Dihydrofolate reductase is the enzyme that reduces dihydrofolate to tetrahydrofolate. The site considered here comprises strand residues I72 and F89, helix residues E96, K99, L100, E102 and K109, and loop residues from E82 to H88 and from Q103 to L106.

Target sequence: MVRPLNCIVAVSQNTGIGKNGDLPWPPLRNEYRYFQRMTTTSSVEGKQNSVIMGRKTWFSIPEKNRPLKDRINIVLSRELKEPPQGAHFLARSLDEALKLIEQPELTNKVDMVWIVGGSSVYKEAMNKPGHLRLFVTRIMQEFESDTFFPETDFEKYKLIPNLYLMPFSF

Starting antibody Fv: VH: EVQLQQSGTVLARPGTSVKMSCKASGYSFTKYVHHWVKQRPGQGLEWIGSILLLFNTINYKQKFKGKAKLTAVTSASTAYMEVNSLTNEDSAVYYCTRSSYTRGIAYWGQGTLVTVSA VL: DIQMTQTTSSLSASLGDRVTIGCRASQDIRDWLNWYQQKPDGAVRLLIYYADSLESGVPSRFSGSGSGTHFSLTISNLEQEDIGTYFCHQQASLIRTFGSGTKLEIK

Backbone model:
């Protein structure tokens, strides 16, 4: 059985996901609480979910909130030689992160795999064969943005209920 | 630079125990899997077991359960292996190694020679 | 445990030759197969990981292939420094295993 990938993202009406290294919209408490609940909740006793993010997304998280609590934090970077302080693992690409999760030492400790940004990591995940679930929260306003969710042919996806999200991507 | 510095040669008598050390430097000690590998004279490589401190997990090949004990001292970045009830079959070079999580065992210590003589 | 079989225990070849070393797993290990070189002085070096990925700093004359249960290491344009013993190694299980090794000599 291949573990499905779960992308979680909040997008504005104009598909924005970031502005100047932060969210395009003001803080939304319910979206943050939703993000925490969805990415943290595991249905399997003794397992934790993993979160995979790009280097820029990692450093966009306030230091006091790194690592994301009760989740295995995996940072993607080809430039770094060691996981950033607070992060659990480093991988050079999404494919490498997925092989790391499948290692015998980890595969029985990880339940769900969540991709939490940024734009290039979402794009990489969406181009992979296999099961991909998109958890897209639509913020029904336009916001000035400099980072956008990848252009997506949603006809290739079976619709599931949209979930309210606050992404950490830029 | 990743380095694994192992303790020196041991001459031991049958029935005793030996505890060898492996001092790690240049990386986040608890976040990587450390493996121990045995090689008898003129023979191949034999995996003994592994330790991952991040999750407090230790695994042994069946024949080494109760024979070898893997421990570590995080504050000293040092892994240890104790081999008990020594016999001539325990005379070998013992390697301390670290795997790269996304690759195989990329980092090898210089080995500790253990000679058991009656 | 997953058994790793290298049926050829030793090979003798000439400089410039192409050499292929085989390895077989007792069960499907996908591409979770690594190759190591042990020099005569005992030093061990990772050559290939995930069946066909070349480790940084390893000459491109080394290549790996295979998946599932059958794997091979190929050394093209054999050089004097390639003398040593070559081991396959599986990491599909918590209990790792090595093949018995193939000793390569240059005549």

The prefixes H: and L: mark the antibody's heavy and light chains, each numbered sequentially; unprefixed residues belong to the target. All structures and binding effects come from computation rather than measurement.

## Variant 1

There is reason to expect that H:V33I+L:W32F makes binding neither stronger nor weaker than in the starting design. Isoleucine still meets E105, and phenylalanine covers E102 and Q103 as tryptophan does. H:Y101 shifts from F89, L100 and Q103 to the K81 backbone. The starting design is retained.

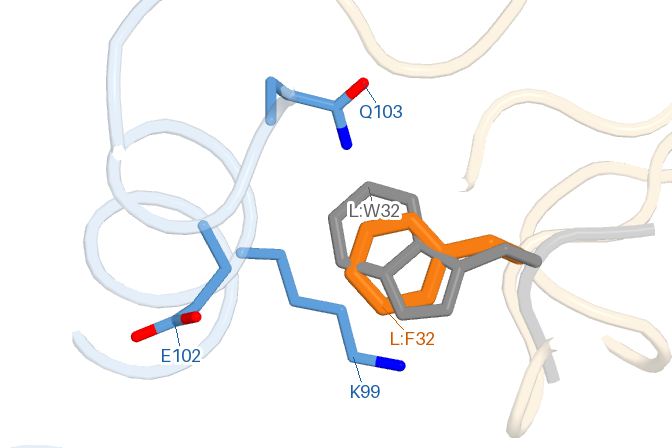
L:W32F is shown with the old side chain in gray, the new one in orange, and target residues K99, E102 and Q103 in blue. Here and below, any dashes link polar atoms that lie close in one sampled model; the text counts only contacts that most of the models share.

## Variant 2

The predicted affinity conferred by H:L52P+L:Y50N roughly equals that of the starting design. Proline stays against E105. Asparagine keeps tyrosine's contact with K99 but not its hydrogen bond to Q103, for which a new one from L:Q91 may compensate.

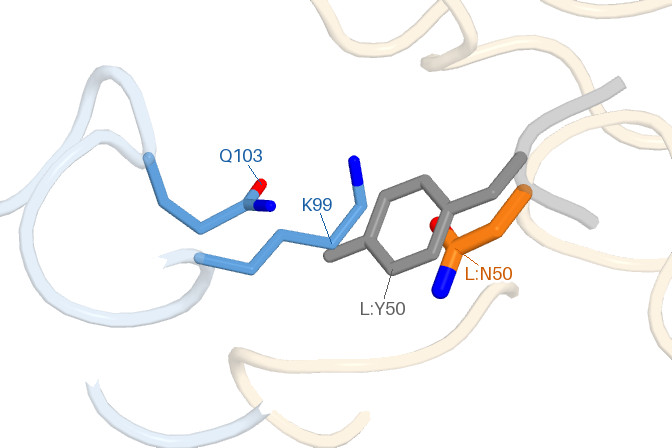
L:Y50N appears with target residues K99 and Q103.

## Variant 3

As modelled, the H:L54F+L:D31N variant may well bind as tightly as the starting design. Phenylalanine lies against H88 and F89 just as leucine does. Neutral asparagine gives up the salt bridge to K99, which appears dispensable.

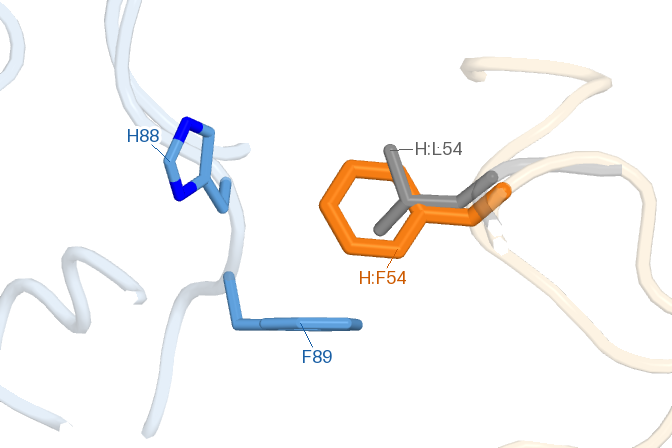
H:L54F is shown with target residues H88 and F89.

## Variant 4

H:Y27F+L:S93Y is expected to leave binding about as it is. Both positions lie at the rim, only grazing E82 and P104 respectively before and after substitution, which probably explains their tolerance.

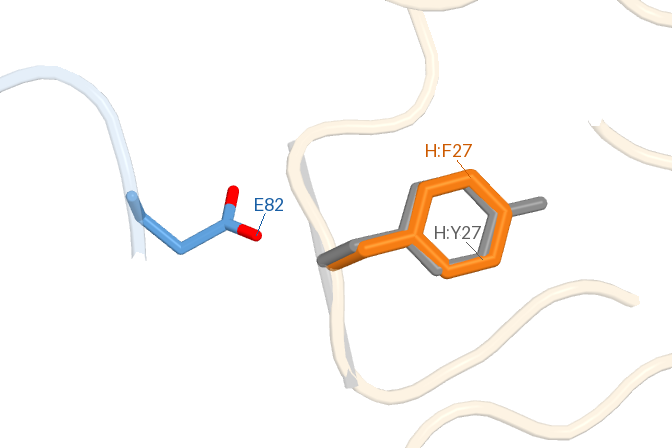
H:Y27F is drawn with target residue E82.

## Variant 5

There is reason to expect that H:F55W+L:L94E makes binding much weaker. Originally, H:F55 in CDR-H2 nestles among I72, F89, L106 and K109, while L:L94 rests on P104 and E105. The variant cannot be placed reliably, so its contacts are unknown. Tryptophan may be too bulky, or glutamate may repel E105.

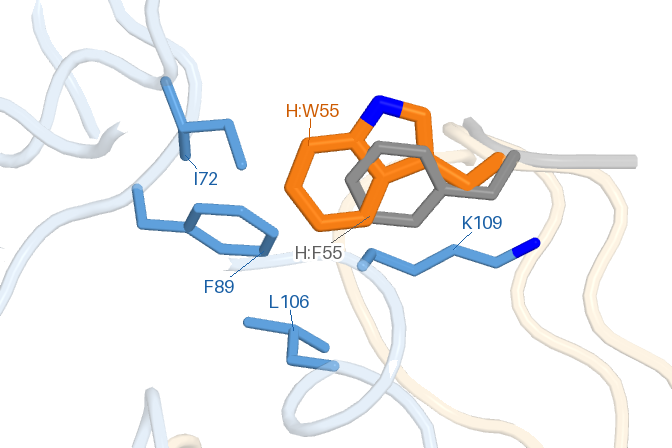
H:F55W appears with target residues I72, F89, L106 and K109.

## Variant 6

The computed affinity conferred by L:S93H+L:L94S about matches that of the starting design. In CDR-L3, histidine remains marginal to P104, while serine keeps leucine's contact with P104 but loses E105. New hydrogen bonds from H:S50 to E105 and from H:T57 to its backbone may offset the loss.

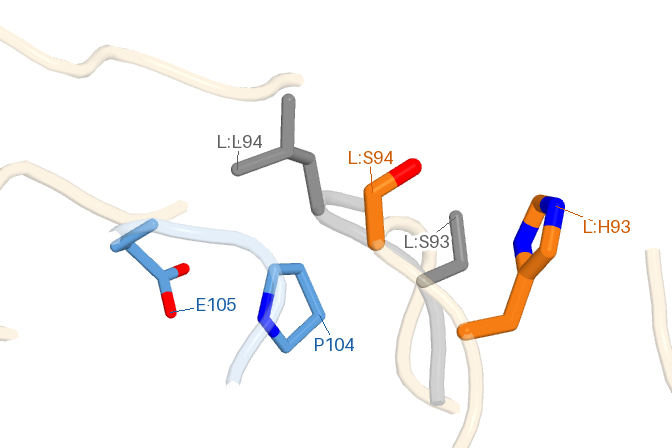
L:S93H+L:L94S is shown with target residues P104 and E105.

## Variant 7

By prediction, the L:S93V+L:L94P variant may well bind as tightly as the starting design, which remains the best design so far. Valine only skims P104, and proline keeps P104 while releasing E105. Again H:S50 and H:T57 engage E105, suggesting that the heavy chain can cover for the missing leucine.

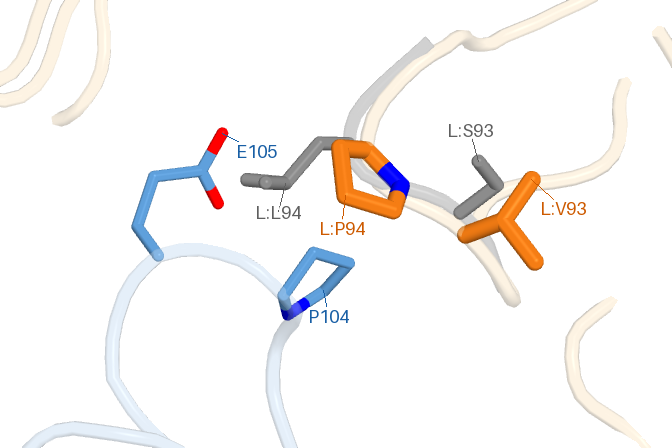
L:S93V+L:L94P is drawn with target residues P104 and E105.

## Variant 8

H:L52F+H:T102V is expected to improve binding. In CDR-H2, phenylalanine retains E105 and also reaches F89. In CDR-H3, valine replaces threonine's hydroxyl with a methyl, losing the hydrogen bond to E96 but touching K99 as well as E96 and L100. Broader nonpolar contact plausibly helps, although neither substitution can be credited separately. Both are carried forward.

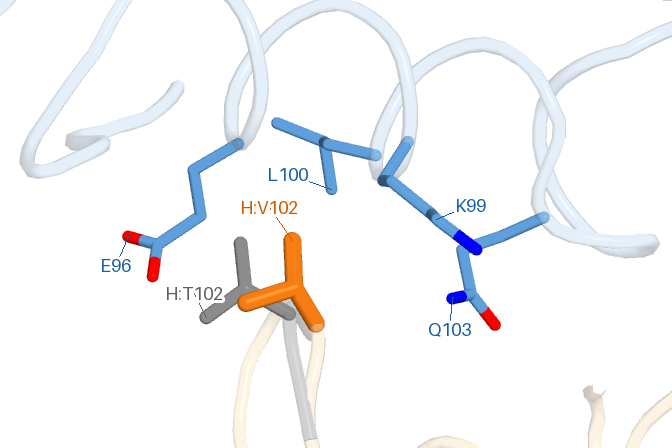
H:T102V appears with target residues E96, K99, L100 and Q103.

## Variant 9

There is reason to expect that H:Y32S+L:R30Y makes binding neither stronger nor weaker than in the best design so far. Serine loses tyrosine's hydrogen bond and packing with E82, and the L:R30 salt bridge to E102 disappears. In possible compensation, H:R98 pairs with E82, H:K31 hydrogen-bonds to the G86 backbone, and H:R103 no longer sits near the like-charged R92. The pair is not kept.

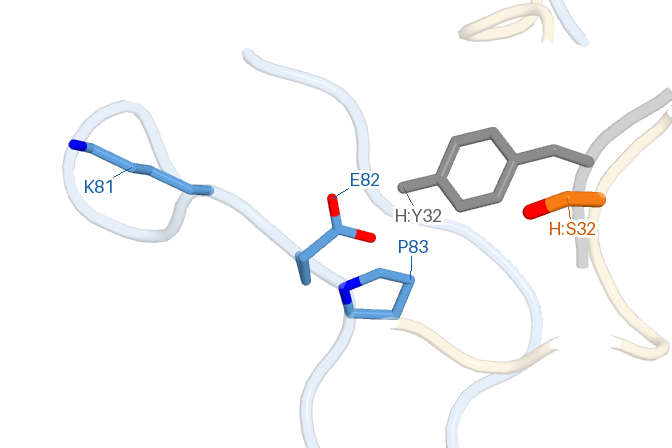
H:Y32S is shown with target residues K81, E82 and P83.

## Variant 10

The predicted affinity conferred by H:L54V+L:R96S trails that of the best design so far. Valine preserves leucine's contact with F89, but serine cannot replace the salt bridge from CDR-L3 to E105, and H:V102 slips off K99. The lost charge pair is a likely cause, though the smaller valine may contribute.

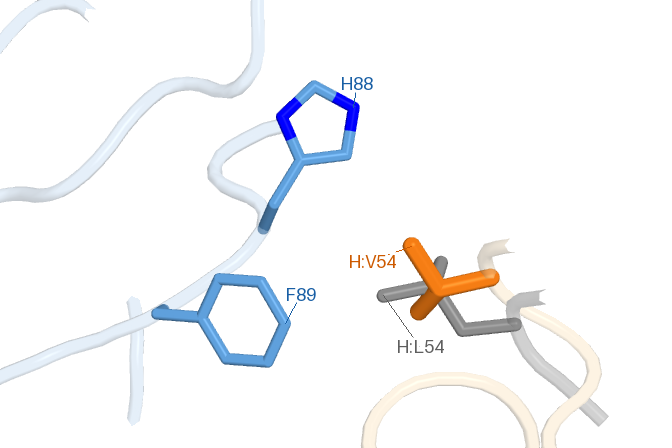
H:L54V is drawn with target residues H88 and F89.

## Variant 11

As modelled, the H:G26A+L:R30E variant may well bind less tightly than the best design so far. Alanine, like glycine, scarcely reaches E82. Glutamate abandons the salt bridge to E102 and merely brushes M1. Since variant 9 tolerates losing that bridge, repulsion from E102 is the more plausible explanation.

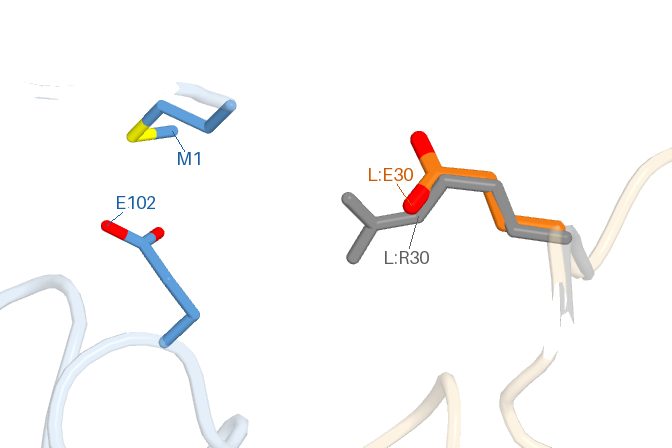
L:R30E appears with target residues M1 and E102.

## Variant 12

H:S99D+L:S93T is expected to improve binding. Direct contacts do not explain this: neither serine nor aspartate at H:99 steadily touches the target, and L:93 still only grazes P104. The effect may be indirect, as L:Q91 gains a hydrogen bond to Q103 and H:R103 leaves the vicinity of R92, although L:D31 loses K99 and L:W32 loses E102. Both substitutions are carried forward.

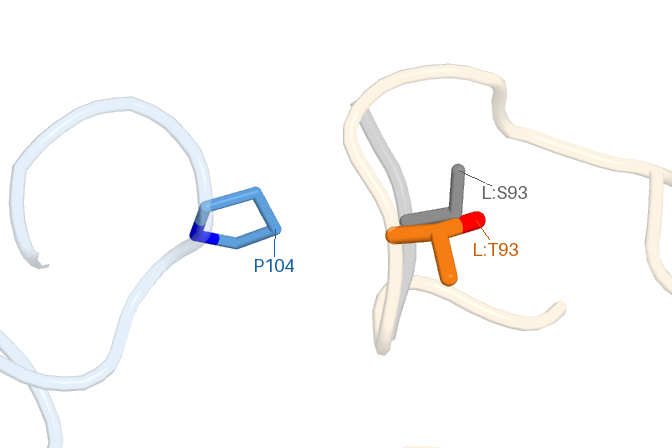
L:S93T is shown with target residue P104.

## Variant 13

There is reason to expect that H:Y32F+H:L54I makes binding weaker than in the best design so far. Phenylalanine lacks the hydroxyl that bonds to E82, and isoleucine keeps F89 but loses H88. The bond from L:Q91 to Q103 also disappears. Any of these losses may contribute.

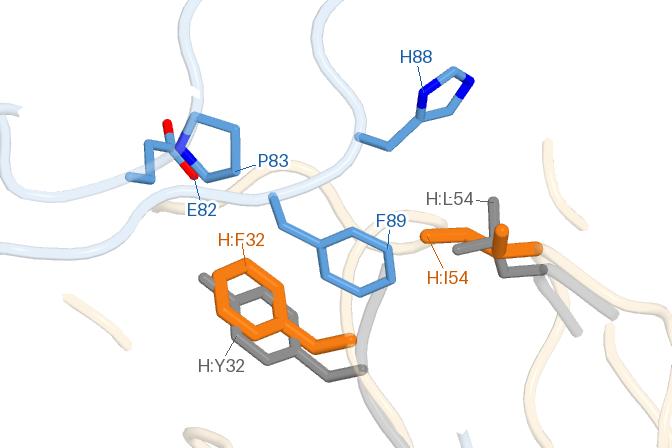
H:Y32F+H:L54I is drawn with target residues E82, P83, H88 and F89.

## Variant 14

The computed affinity conferred by H:K31Y+L:Y50E falls below that of the best design so far. In CDR-H1, lysine touches P83 and hydrogen-bonds to the A87 backbone, whereas tyrosine leans on H88 instead; H:F52 also loses F89. Glutamate in CDR-L2 adds a salt bridge to K99, apparently too little to compensate.

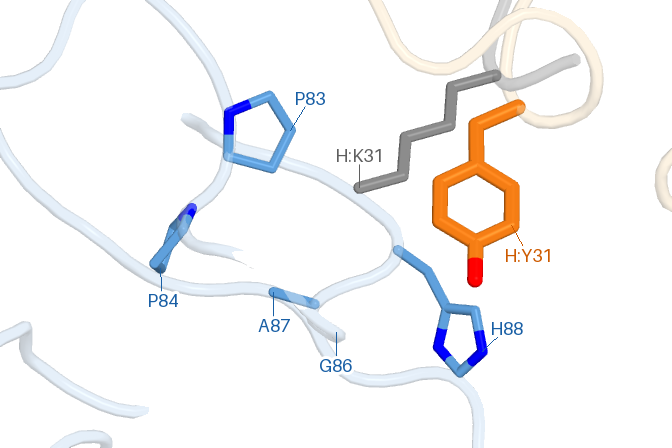
H:K31Y appears with target residues P83, P84, G86, A87 and H88.

## Variant 15

By prediction, the H:Y32F+H:H35G variant may well bind far less tightly than the best design so far. The hydrogen bond to E82 is again lost, H:V102 and L:W32 leave K99, and H:R103 returns near R92. Histidine makes only glancing contact with E105, so replacing it with flexible glycine may matter more by removing support for the binding loops.

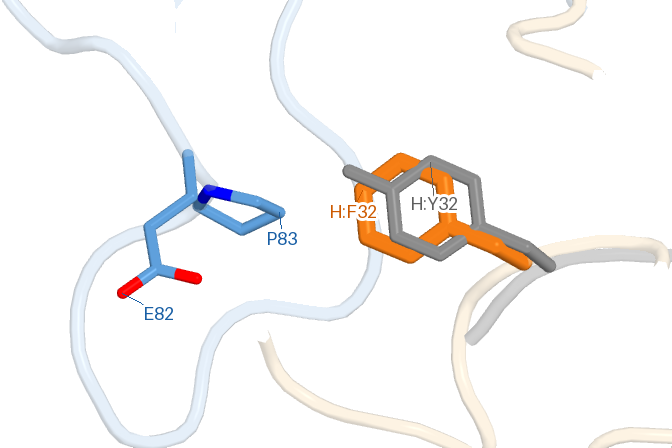
H:Y32F is shown with target residues E82 and P83.

## Variant 16

H:Y27L+H:Y32D is expected to weaken binding. H:27 remains peripheral, brushing Q85 instead of E82. Aspartate forfeits tyrosine's hold on E82 and may repel that carboxylate. H:F52 also parts from F89, and H:V102 from K99.

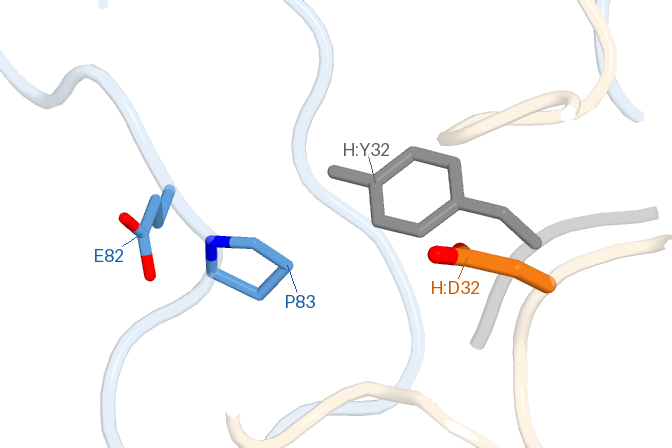
H:Y32D is drawn with target residues E82 and P83.

## The resulting design

The best design overall is variant 12, which carries H:L52F+H:S99D+H:T102V+L:S93T and is predicted, with a confidently modelled interface, to bind far better than the starting design.

Final sequence: VH: EVQLQQSGTVLARPGTSVKMSCKASGYSFTKYVHHWVKQRPGQGLEWIGSIFLLFNTINYKQKFKGKAKLTAVTSASTAYMEVNSLTNEDSAVYYCTRDSYVRGIAYWGQGTLVTVSA VL: DIQMTQTTSSLSASLGDRVTIGCRASQDIRDWLNWYQQKPDGAVRLLIYYADSLESGVPSRFSGSGSGTHFSLTISNLEQEDIGTYFCHQQATLIRTFGSGTKLEIK

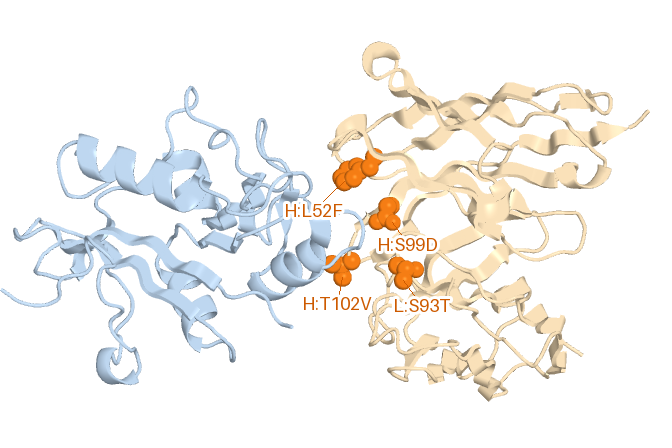
The final complex shows the target in pale blue, the binder in pale orange, and side chains that differ from the start as orange spheres.

## What this target wants from a binder

The predictions favor aromatic and aliphatic side chains over the surface around F89. H:F52, H:L54 and H:Y101 meet F89 itself, H:F55 covers I72, L106 and K109, and H:V102 joins L:W32 and L:Y50 against K99. Around this packing, they favor matched polar partners: H:K31 for the A87 backbone, H:Y32 for E82, L:Q91 for Q103 and L:R96 for E105. H:D99 and L:T93 are favored as a pair despite little direct contact, while the salt bridges to K99 and E102 appear optional.

Because every substitution comes paired with another, the cautions are inferences. The predictions disfavor acidic residues at L:30, L:94 and H:32, all of which face target glutamates, as well as tryptophan at H:55, tyrosine at H:31, glycine at H:35 and beta-branched residues at H:54. They also argue against leaving E82 or E105 without a hydrogen-bond donor or a positively charged partner.